Student: The target is the lipoprotein YgdI/YgdR-like SH3-like domain-containing protein: MNKWAVVISAVGLAFAVSGCSSDYVMATKDGRMILTDGKPEVDDDTGLVSYRDPQGNEQQINRDQVSQIIER

The starting nanobody, numbered sequentially, is: QVQLVESGGGLVQAGGSLRLSCTASGRGFDFELMAWFRQAPGKEREFLATVIPGGGRTYYMDSVKGRFTISRDKGKNTVYLQMDSLKPEDTAVYYCTAILPDELDQQYWGQGTQVTVSS

A model of the two together, with the target as the first chain:
């Protein structure tokens, strides 16, 4: 199994959540407060956090830059 | 267009208290999110606490939980950080930051206020 197949599966799990999602905010070490649509997904194998921004775009950030993930 | 101004910093002995204020000017202060950060000399900026709209929910990092309290005065366009049981390790410049509901891609910052805790 290669690493990109695991990432695709994690993103696929995020799509399985319907009708009852919560919004979150991530605080970063450089001072950003990143608003999300739905729950960010942390992938320990890749070291990435995947999230959907308020404009509907899928985004990723290095886990090392995230100080806290807070349900809002 | 929106300006955030922190005040209430100063010098205090360990174990003492300070109340910081963050006041918005320009237009009415309705925020999607408001938060406090701090930065000590030679260190990275540190997230401390946030207030989340829709009921005034608050979140605190473990390093300040139980000692710091964030609150809001909706009538005065002001958010507060009550800091109790201060330690020398709390010495830093404290910053407020906000995201407004109509500008979700813009994060506003204040200029910071110095807090110094002597032992």
């Amino acid at each position: 199994m290669n690493k990109w197949a695991v990432v695709i599966s994690a993103v696929g799990l995020a799509f399985a959540v319907s009708g009852c999602s919560s919004d979150y905010v991530m605080a970063t070490k450089d001072g950003r407060m990143i608003l999300t649509d739905g729950k960010p997904e942390v992938d320990d194998d890749t070291g990435l956090v995947s999230y959907r921004d308020p404009q509907g775009n899928e985004q990723q950030i290095n886990r090392d830059q995230v100080s806290q993930i807070i349900e809002r | 267009q929106v300006q955030l101004v922190e005040s209430g910093g100063g010098l205090v002995q360990a174990g003492g208290s300070l109340r910081l204020s963050c006041t918005a000017s320009g237009r009415g202060f309705d925020f999607e999110l408001m938060a406090w950060f701090r930065q000590a000399p030679g260190k990275e900026r540190e997230f401390l606490a946030t207030v989340i709209p829709g009921g005034g929910r608050t979140y605190y990092m473990d390093s300040v939980k139980g000692r710091f309290t964030i609150s809001r005065d909706k009538g005065k366009n002001t958010v507060y950080l009550q800091m109790d049981s201060l330690k020398p390790e709390d010495t830093a410049v404290y910053y407020c930051t906000a995201i407004l509901p109509d500008e979700l891609d813009q994060q506003y910052w204040g200029q910071g206020t110095q807090v110094t805790v002597s032992s």

Tutor: All structures and binding effects here are inferred by computation, not observed.

Student: Binder E32 forms a salt bridge with target R72, binder L33 rests on target V25 and M33, and binder T97 grazes target M33. How do E32→Q, L33→V and T97→V alter recognition?

Tutor: Predicted recognition worsens. Q32 loses the bridge, V33 only brushes target M33 and L35, and V97 adds little. Losing charge and bulk probably loosens the fit, so the starting design remains the current lead.

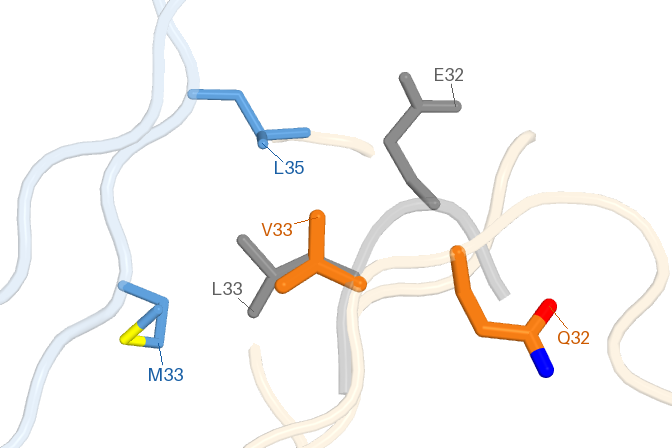
L33→V and E32→Q by target M33 and L35, old binder overlaid on the new pose, with old side chains gray, new ones orange and target residues blue. Here and below, any dashes link polar atoms that lie close in one sampled model; the description keeps to bonds found in a majority of the models.

Student: Binder Y59 hydrogen-bonds to target Q68 and touches I70, while binder I99 covers target M33 and L35. Does a candidate with L33→I, Y59→R and I99→L gain or lose affinity?

Tutor: It loses much predicted affinity. L99 keeps both partners, but I33 leaves target M33 and R59 leaves target Q68. Those losses may outweigh a new bond from binder R57 to target R72's backbone.

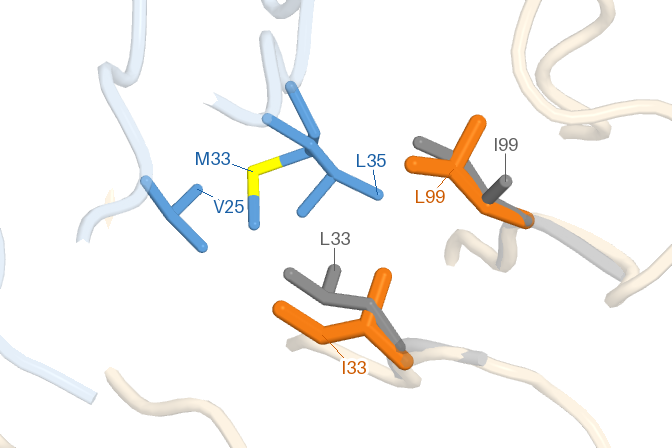
L33→I and I99→L by target V25, M33 and L35, old binder overlaid on the new pose.

Student: Suppose we introduce G54→K, P101→R and D105→T, at binder positions without steady target contact. What happens?

Tutor: Predicted binding improves, and all three enter the current lead. Only T105 reaches the target, grazing Q55. Binder E32 gains target L35, while binder A35 eases off target M33. These shifts don't clearly explain the gain.

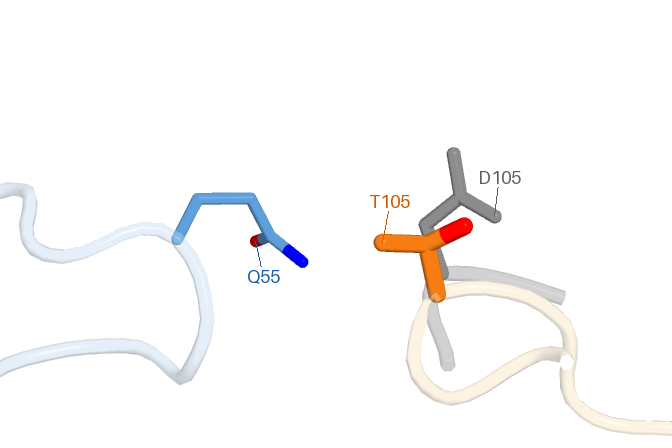
D105→T beside target Q55.

Student: Do E32→D, L33→M and Y59→K, at binder positions facing target R72, M33 and Q68 respectively, compromise recognition?

Tutor: Yes, severely, in the prediction. M33 on the binder keeps leucine's partners and D32 keeps the bridge. But the shorter acid misses target L35, and K59 loses target Q68, either of which could contribute.

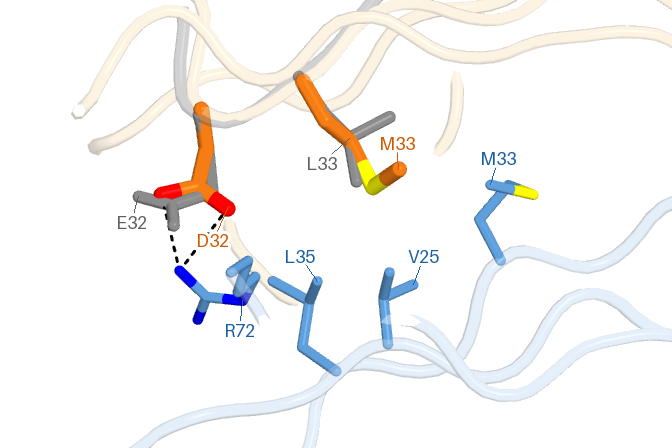
L33→M and E32→D by target V25, M33, L35 and R72.

Student: Would binding be better or worse after L33→Y, Y59→K and T97→E, where the leucine and threonine share target M33?

Tutor: Much worse, as modelled. E97 touches target R32 and bonds to M33's backbone. However, Y33 trades target M33 for L35 and R72, K59 loses target Q68, and binder Q107 loses its bond to target G31. The new contacts apparently cannot compensate.

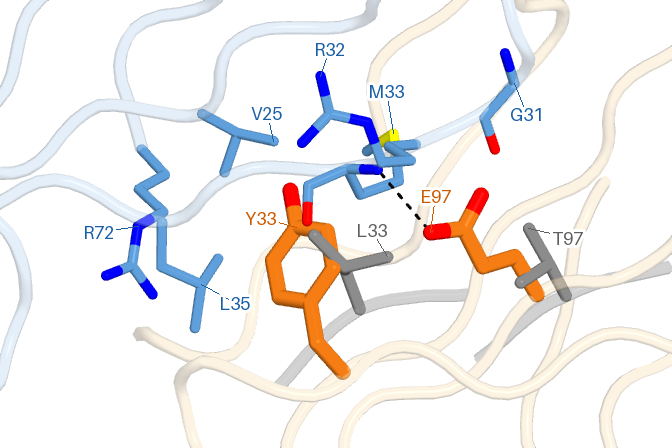
L33→Y and T97→E amid target V25, R32, M33, L35 and R72.

Student: Binder L104 touches target L35 and P54, while binder G28 and G56 have no steady partners. Which binds tighter, the current lead or a G28→N, G56→E, L104→P candidate?

Tutor: They look equivalent in the prediction, so the lead stays. N28 and E56 remain unengaged, and P104 keeps only target P54. Binder R57 gains contact with target R72, perhaps offsetting that.

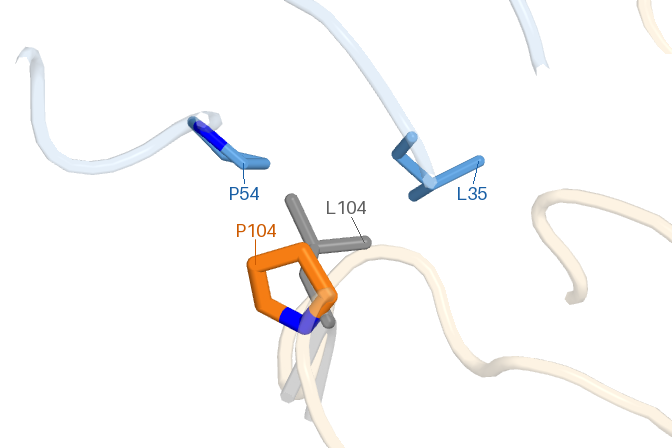
L104→P by target L35 and P54.

Student: How does L104→P alter recognition alongside F29→L and D102→S, which replace binder residues lacking steady contacts?

Tutor: Predicted recognition is essentially unchanged, and we keep the lead. L29 and S102 find no partners, and P104 again gives up target L35, suggesting this contact is dispensable.

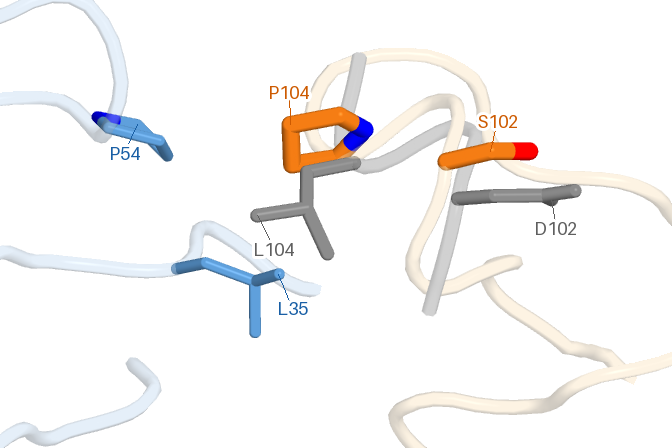
L104→P and D102→S, with target L35 and P54.

Student: Binder P53 also lacks steady contact. Does combining F29→L, P53→V and L104→P gain or lose affinity?

Tutor: It gains predicted affinity and becomes the current lead. L29 and V53 stay unengaged and P104 holds target P54, but binder R57 now bonds to target E71's backbone. Replacing P53 may let CDR2 settle differently, though that mutation isn't tested alone.

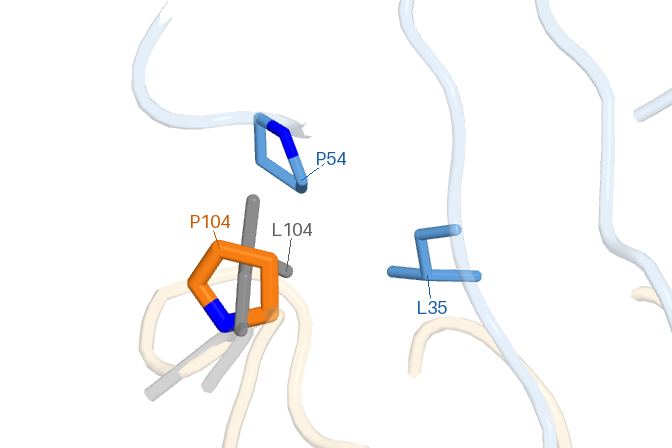
L104→P near target L35 and P54.

Student: Suppose we add L33→I, R57→D and I99→T, changing that backbone-bonding arginine and two binder residues on target M33. What follows?

Tutor: Binding is predicted to weaken. I33 keeps leucine's partners, but D57 loses the bond and T99 retains only target L35. An acid near target E71 and thinner hydrophobic cover are plausible causes.

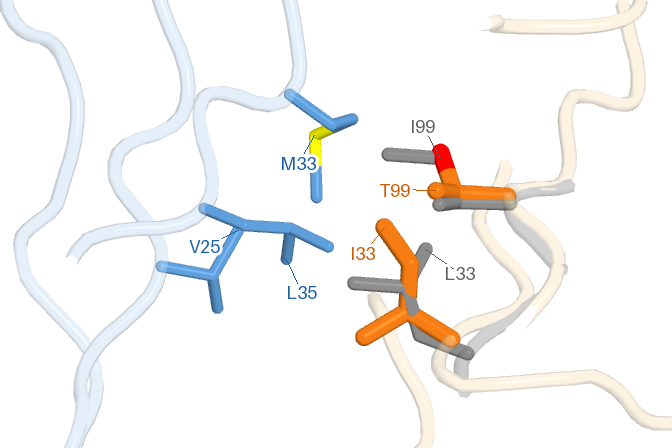
L33→I and I99→T by target V25, M33 and L35.

Student: In the current lead, binder T50 joins L33 against target M33, and binder Y59 rests on target I70. Do L33→P, T50→S and Y59→R compromise recognition?

Tutor: Yes, predicted recognition falls sharply. P33 and R59 keep their predecessors' partners, but S50 and binder F47 leave target M33, and binder E32 loses its salt bridge. Proline may distort CDR1 and displace its acidic neighbour.

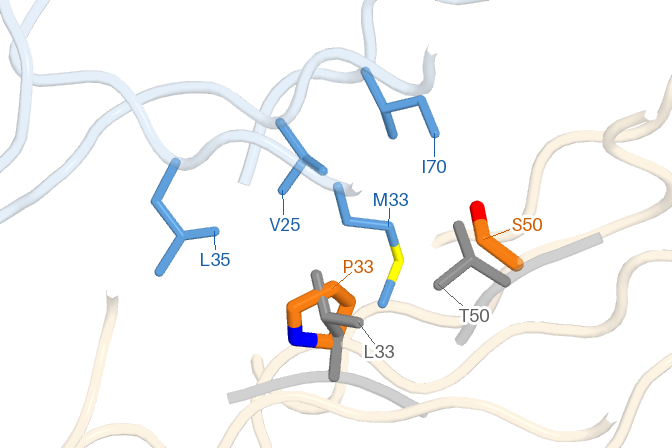
L33→P and T50→S by target V25, M33, L35 and I70.

Student: Is binding better or worse after T50→A, R57→Y and Y59→D, which replace residues touching target M33, E71 and I70 respectively?

Tutor: Neither; it is expected to be similar, so the lead stands. A50 makes only faint contact and Y57 loses the backbone bond. But D59 keeps target I70 and bonds to Q68, as does binder Y60's backbone, possibly balancing the losses.

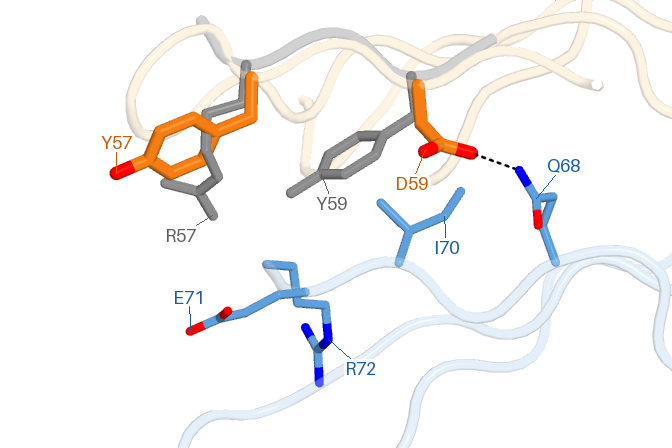
Y59→D and R57→Y by target Q68, I70, E71 and R72.

Student: Compare the current lead with an L33→N, D102→S, E103→Q candidate. Of these binder residues, only L33 holds the target, at V25 and M33. Which binds tighter?

Tutor: The lead, by a wide predicted margin. S102 and Q103 stay unengaged, while N33 merely skims target V25, M33 and L35. A polar amide probably suits this greasy patch poorly.

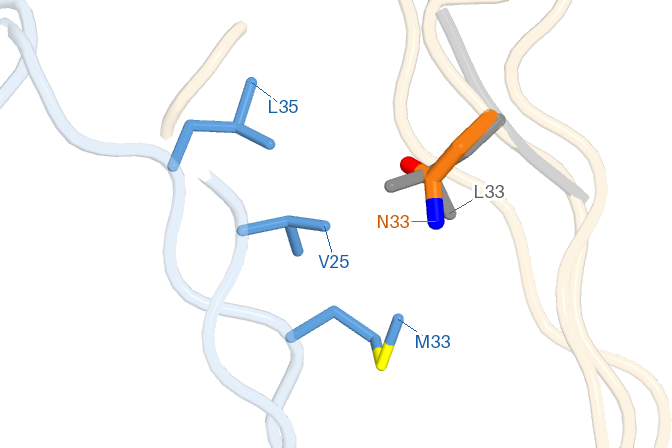
L33→N by target V25, M33 and L35.

Student: How do L33→F, R57→P and Y59→F, facing that patch, target E71 and target I70 respectively, alter recognition?

Tutor: Modelled recognition worsens greatly. F33 adds target L35 and F59 adds target Q68, but P57 loses the backbone bond. More contact need not mean a better fit, and proline might also strain CDR2.

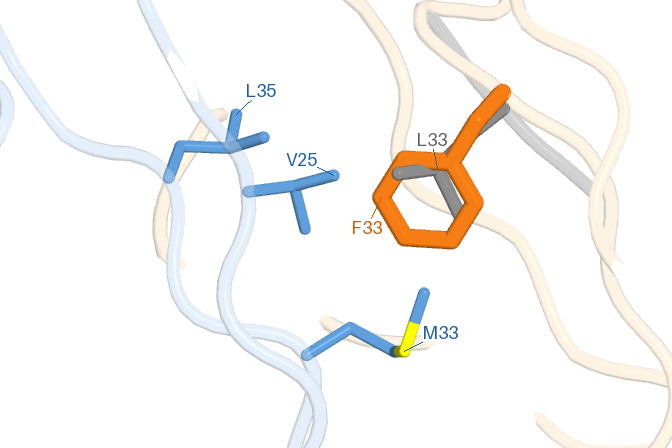
L33→F by target V25, M33 and L35.

Student: Binder L33 and I99 both cover target M33, and binder Y59 covers target I70. Do L33→P, Y59→W and I99→A gain or lose affinity?

Tutor: Predicted affinity drops steeply. No reliable binding arrangement emerges, so new contacts can't be assigned. Shrinking two hydrophobic side chains may undermine the central patch.

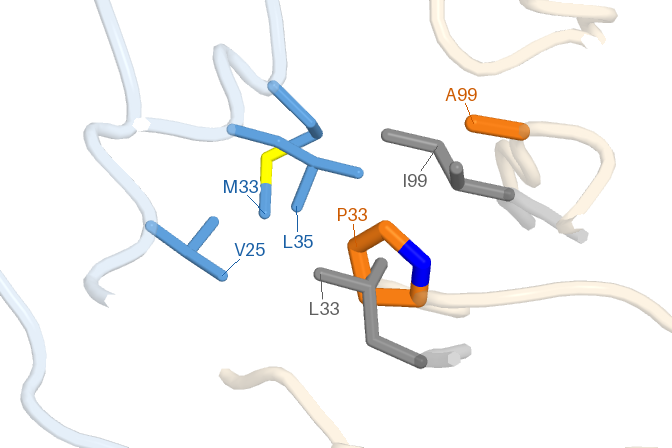
L33→P and I99→A, with target V25, M33 and L35.

Student: Suppose L33→F and T50→A, both against target M33, accompany R57→K, by target E71. What happens?

Tutor: Binding would probably weaken greatly. K57 forms a salt bridge with target E71, F33 again adds target L35, and A50 only grazes target I70. Since T50→A appears in an earlier neutral candidate, suspicion leans toward the bulky ring.

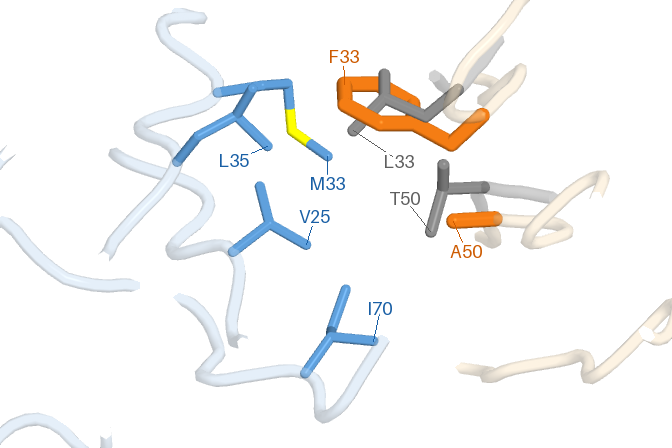
L33→F and T50→A by target V25, M33, L35 and I70.

Student: Binder Q107 bonds to the backbone of target G31 and M33 and lies against R32. Binder A35 brushes target M33, which binder I99 covers. Do A35→V, I99→V and Q107→Y compromise recognition?

Tutor: Yes, heavily, by prediction. V35 meets target M33, but V99 leaves it, and Y107 keeps the packing without the hydrogen bonds. Glutamine's amide seems better suited to that exposed backbone.

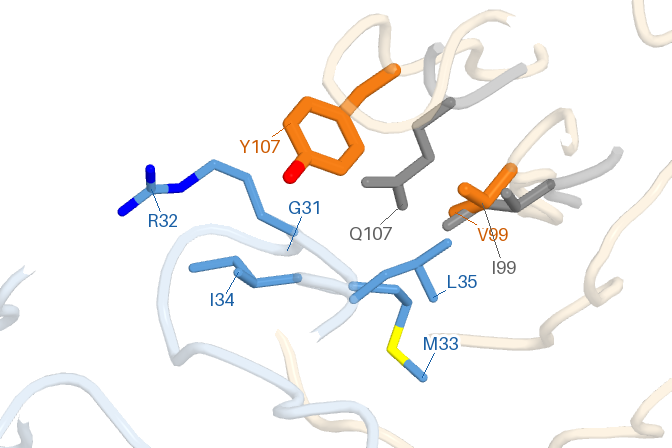
Q107→Y and I99→V by target G31, R32, M33 and L35.

Student: Binder A35 and T50 border target M33, and binder Y59 meets target I70. Is binding better or worse after A35→W, T50→E and Y59→L?

Tutor: Far worse, computationally, with no trustworthy placement of the binder. Tryptophan may crowd the methionine, and glutamate may bury a charge, but both explanations are guesses.

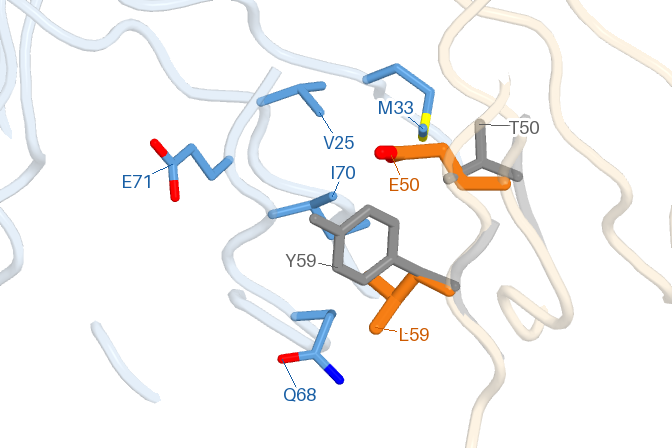
Y59→L and T50→E overlaid on the earlier design's pose, by target M33, Q68 and I70.

Student: Which binds tighter, the current lead or a candidate with L33→Y, R57→L and P104→L, replacing contacts to target M33, E71 and P54 respectively?

Tutor: The lead is predicted to be much tighter. L104 regains target L35, but L57 swaps its backbone bond for contact with target R72. Y33 again misses target M33, suggesting tyrosine fits awkwardly here.

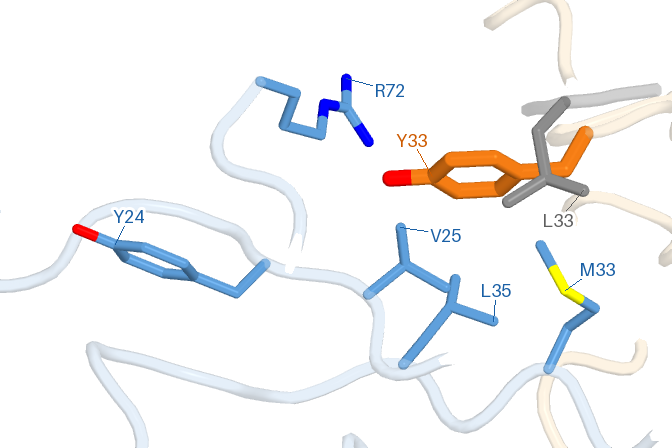
L33→Y by target V25, M33, L35 and R72.

Student: Binder A35 skims target M33, binder P104 touches target P54, and binder Q107 holds the target backbone. How do A35→F, P104→S and Q107→Y alter recognition?

Tutor: Predicted recognition worsens sharply. F35 reaches target M33 while binder L33 loses it, S104 only grazes target L35, and Y107 disengages. The phenylalanine may wedge the surfaces apart.

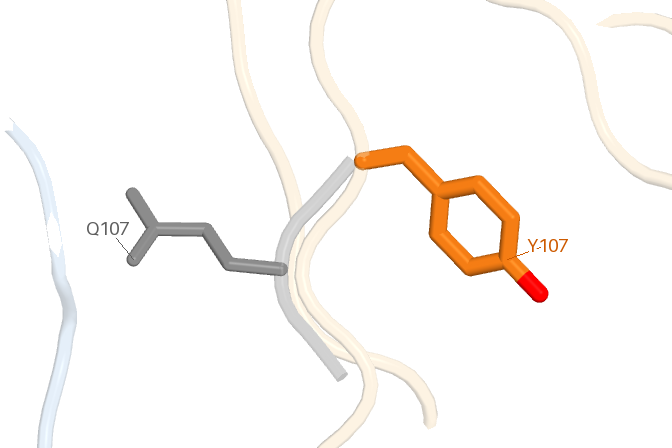
Q107→Y, old binder overlaid on the new pose, with no target residue near enough to draw.

Student: Which design is best overall, and what does this target want?

Tutor: The current lead, carrying F29→L, P53→V, G54→K, P101→R, L104→P and D105→T. Its predicted binding is far better than the starting design's, with a moderately confident interface: QVQLVESGGGLVQAGGSLRLSCTASGRGLDFELMAWFRQAPGKEREFLATVIVKGGRTYYMDSVKGRFTISRDKGKNTVYLQMDSLKPEDTAVYYCTAILRDEPTQQYWGQGTQVTVSS

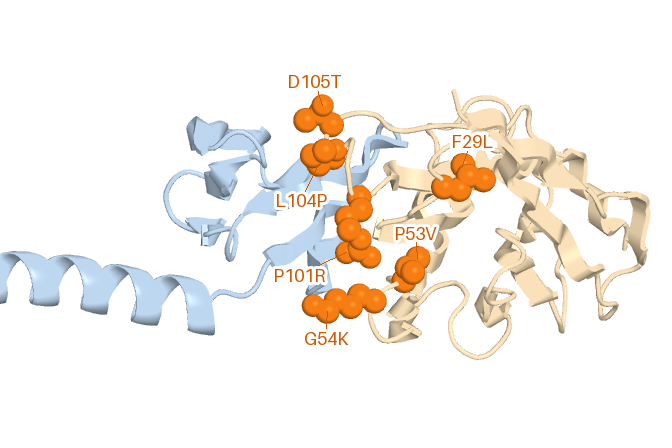
The final complex, target pale blue and binder pale orange, with mutated side chains as orange spheres.

Tutor: The predictions favor hydrophobic cover around target V25, M33 and L35, supplied by binder L33 and I99 with framework F37 and F47. They also favor binder Q107's amide against the target backbone and binder E32's acid against target R72. Binder R57 and Y59 engage target E71 and I70, but can change together, as the candidate with D59 shows.

The gains come from loop mutations at or beyond the interface's edge. The predictions argue against replacing binder L33 or Q107, shrinking binder I99, enlarging binder A35, or putting a positive charge at binder position 59. Because mutations always come in groups, each warning remains an inference.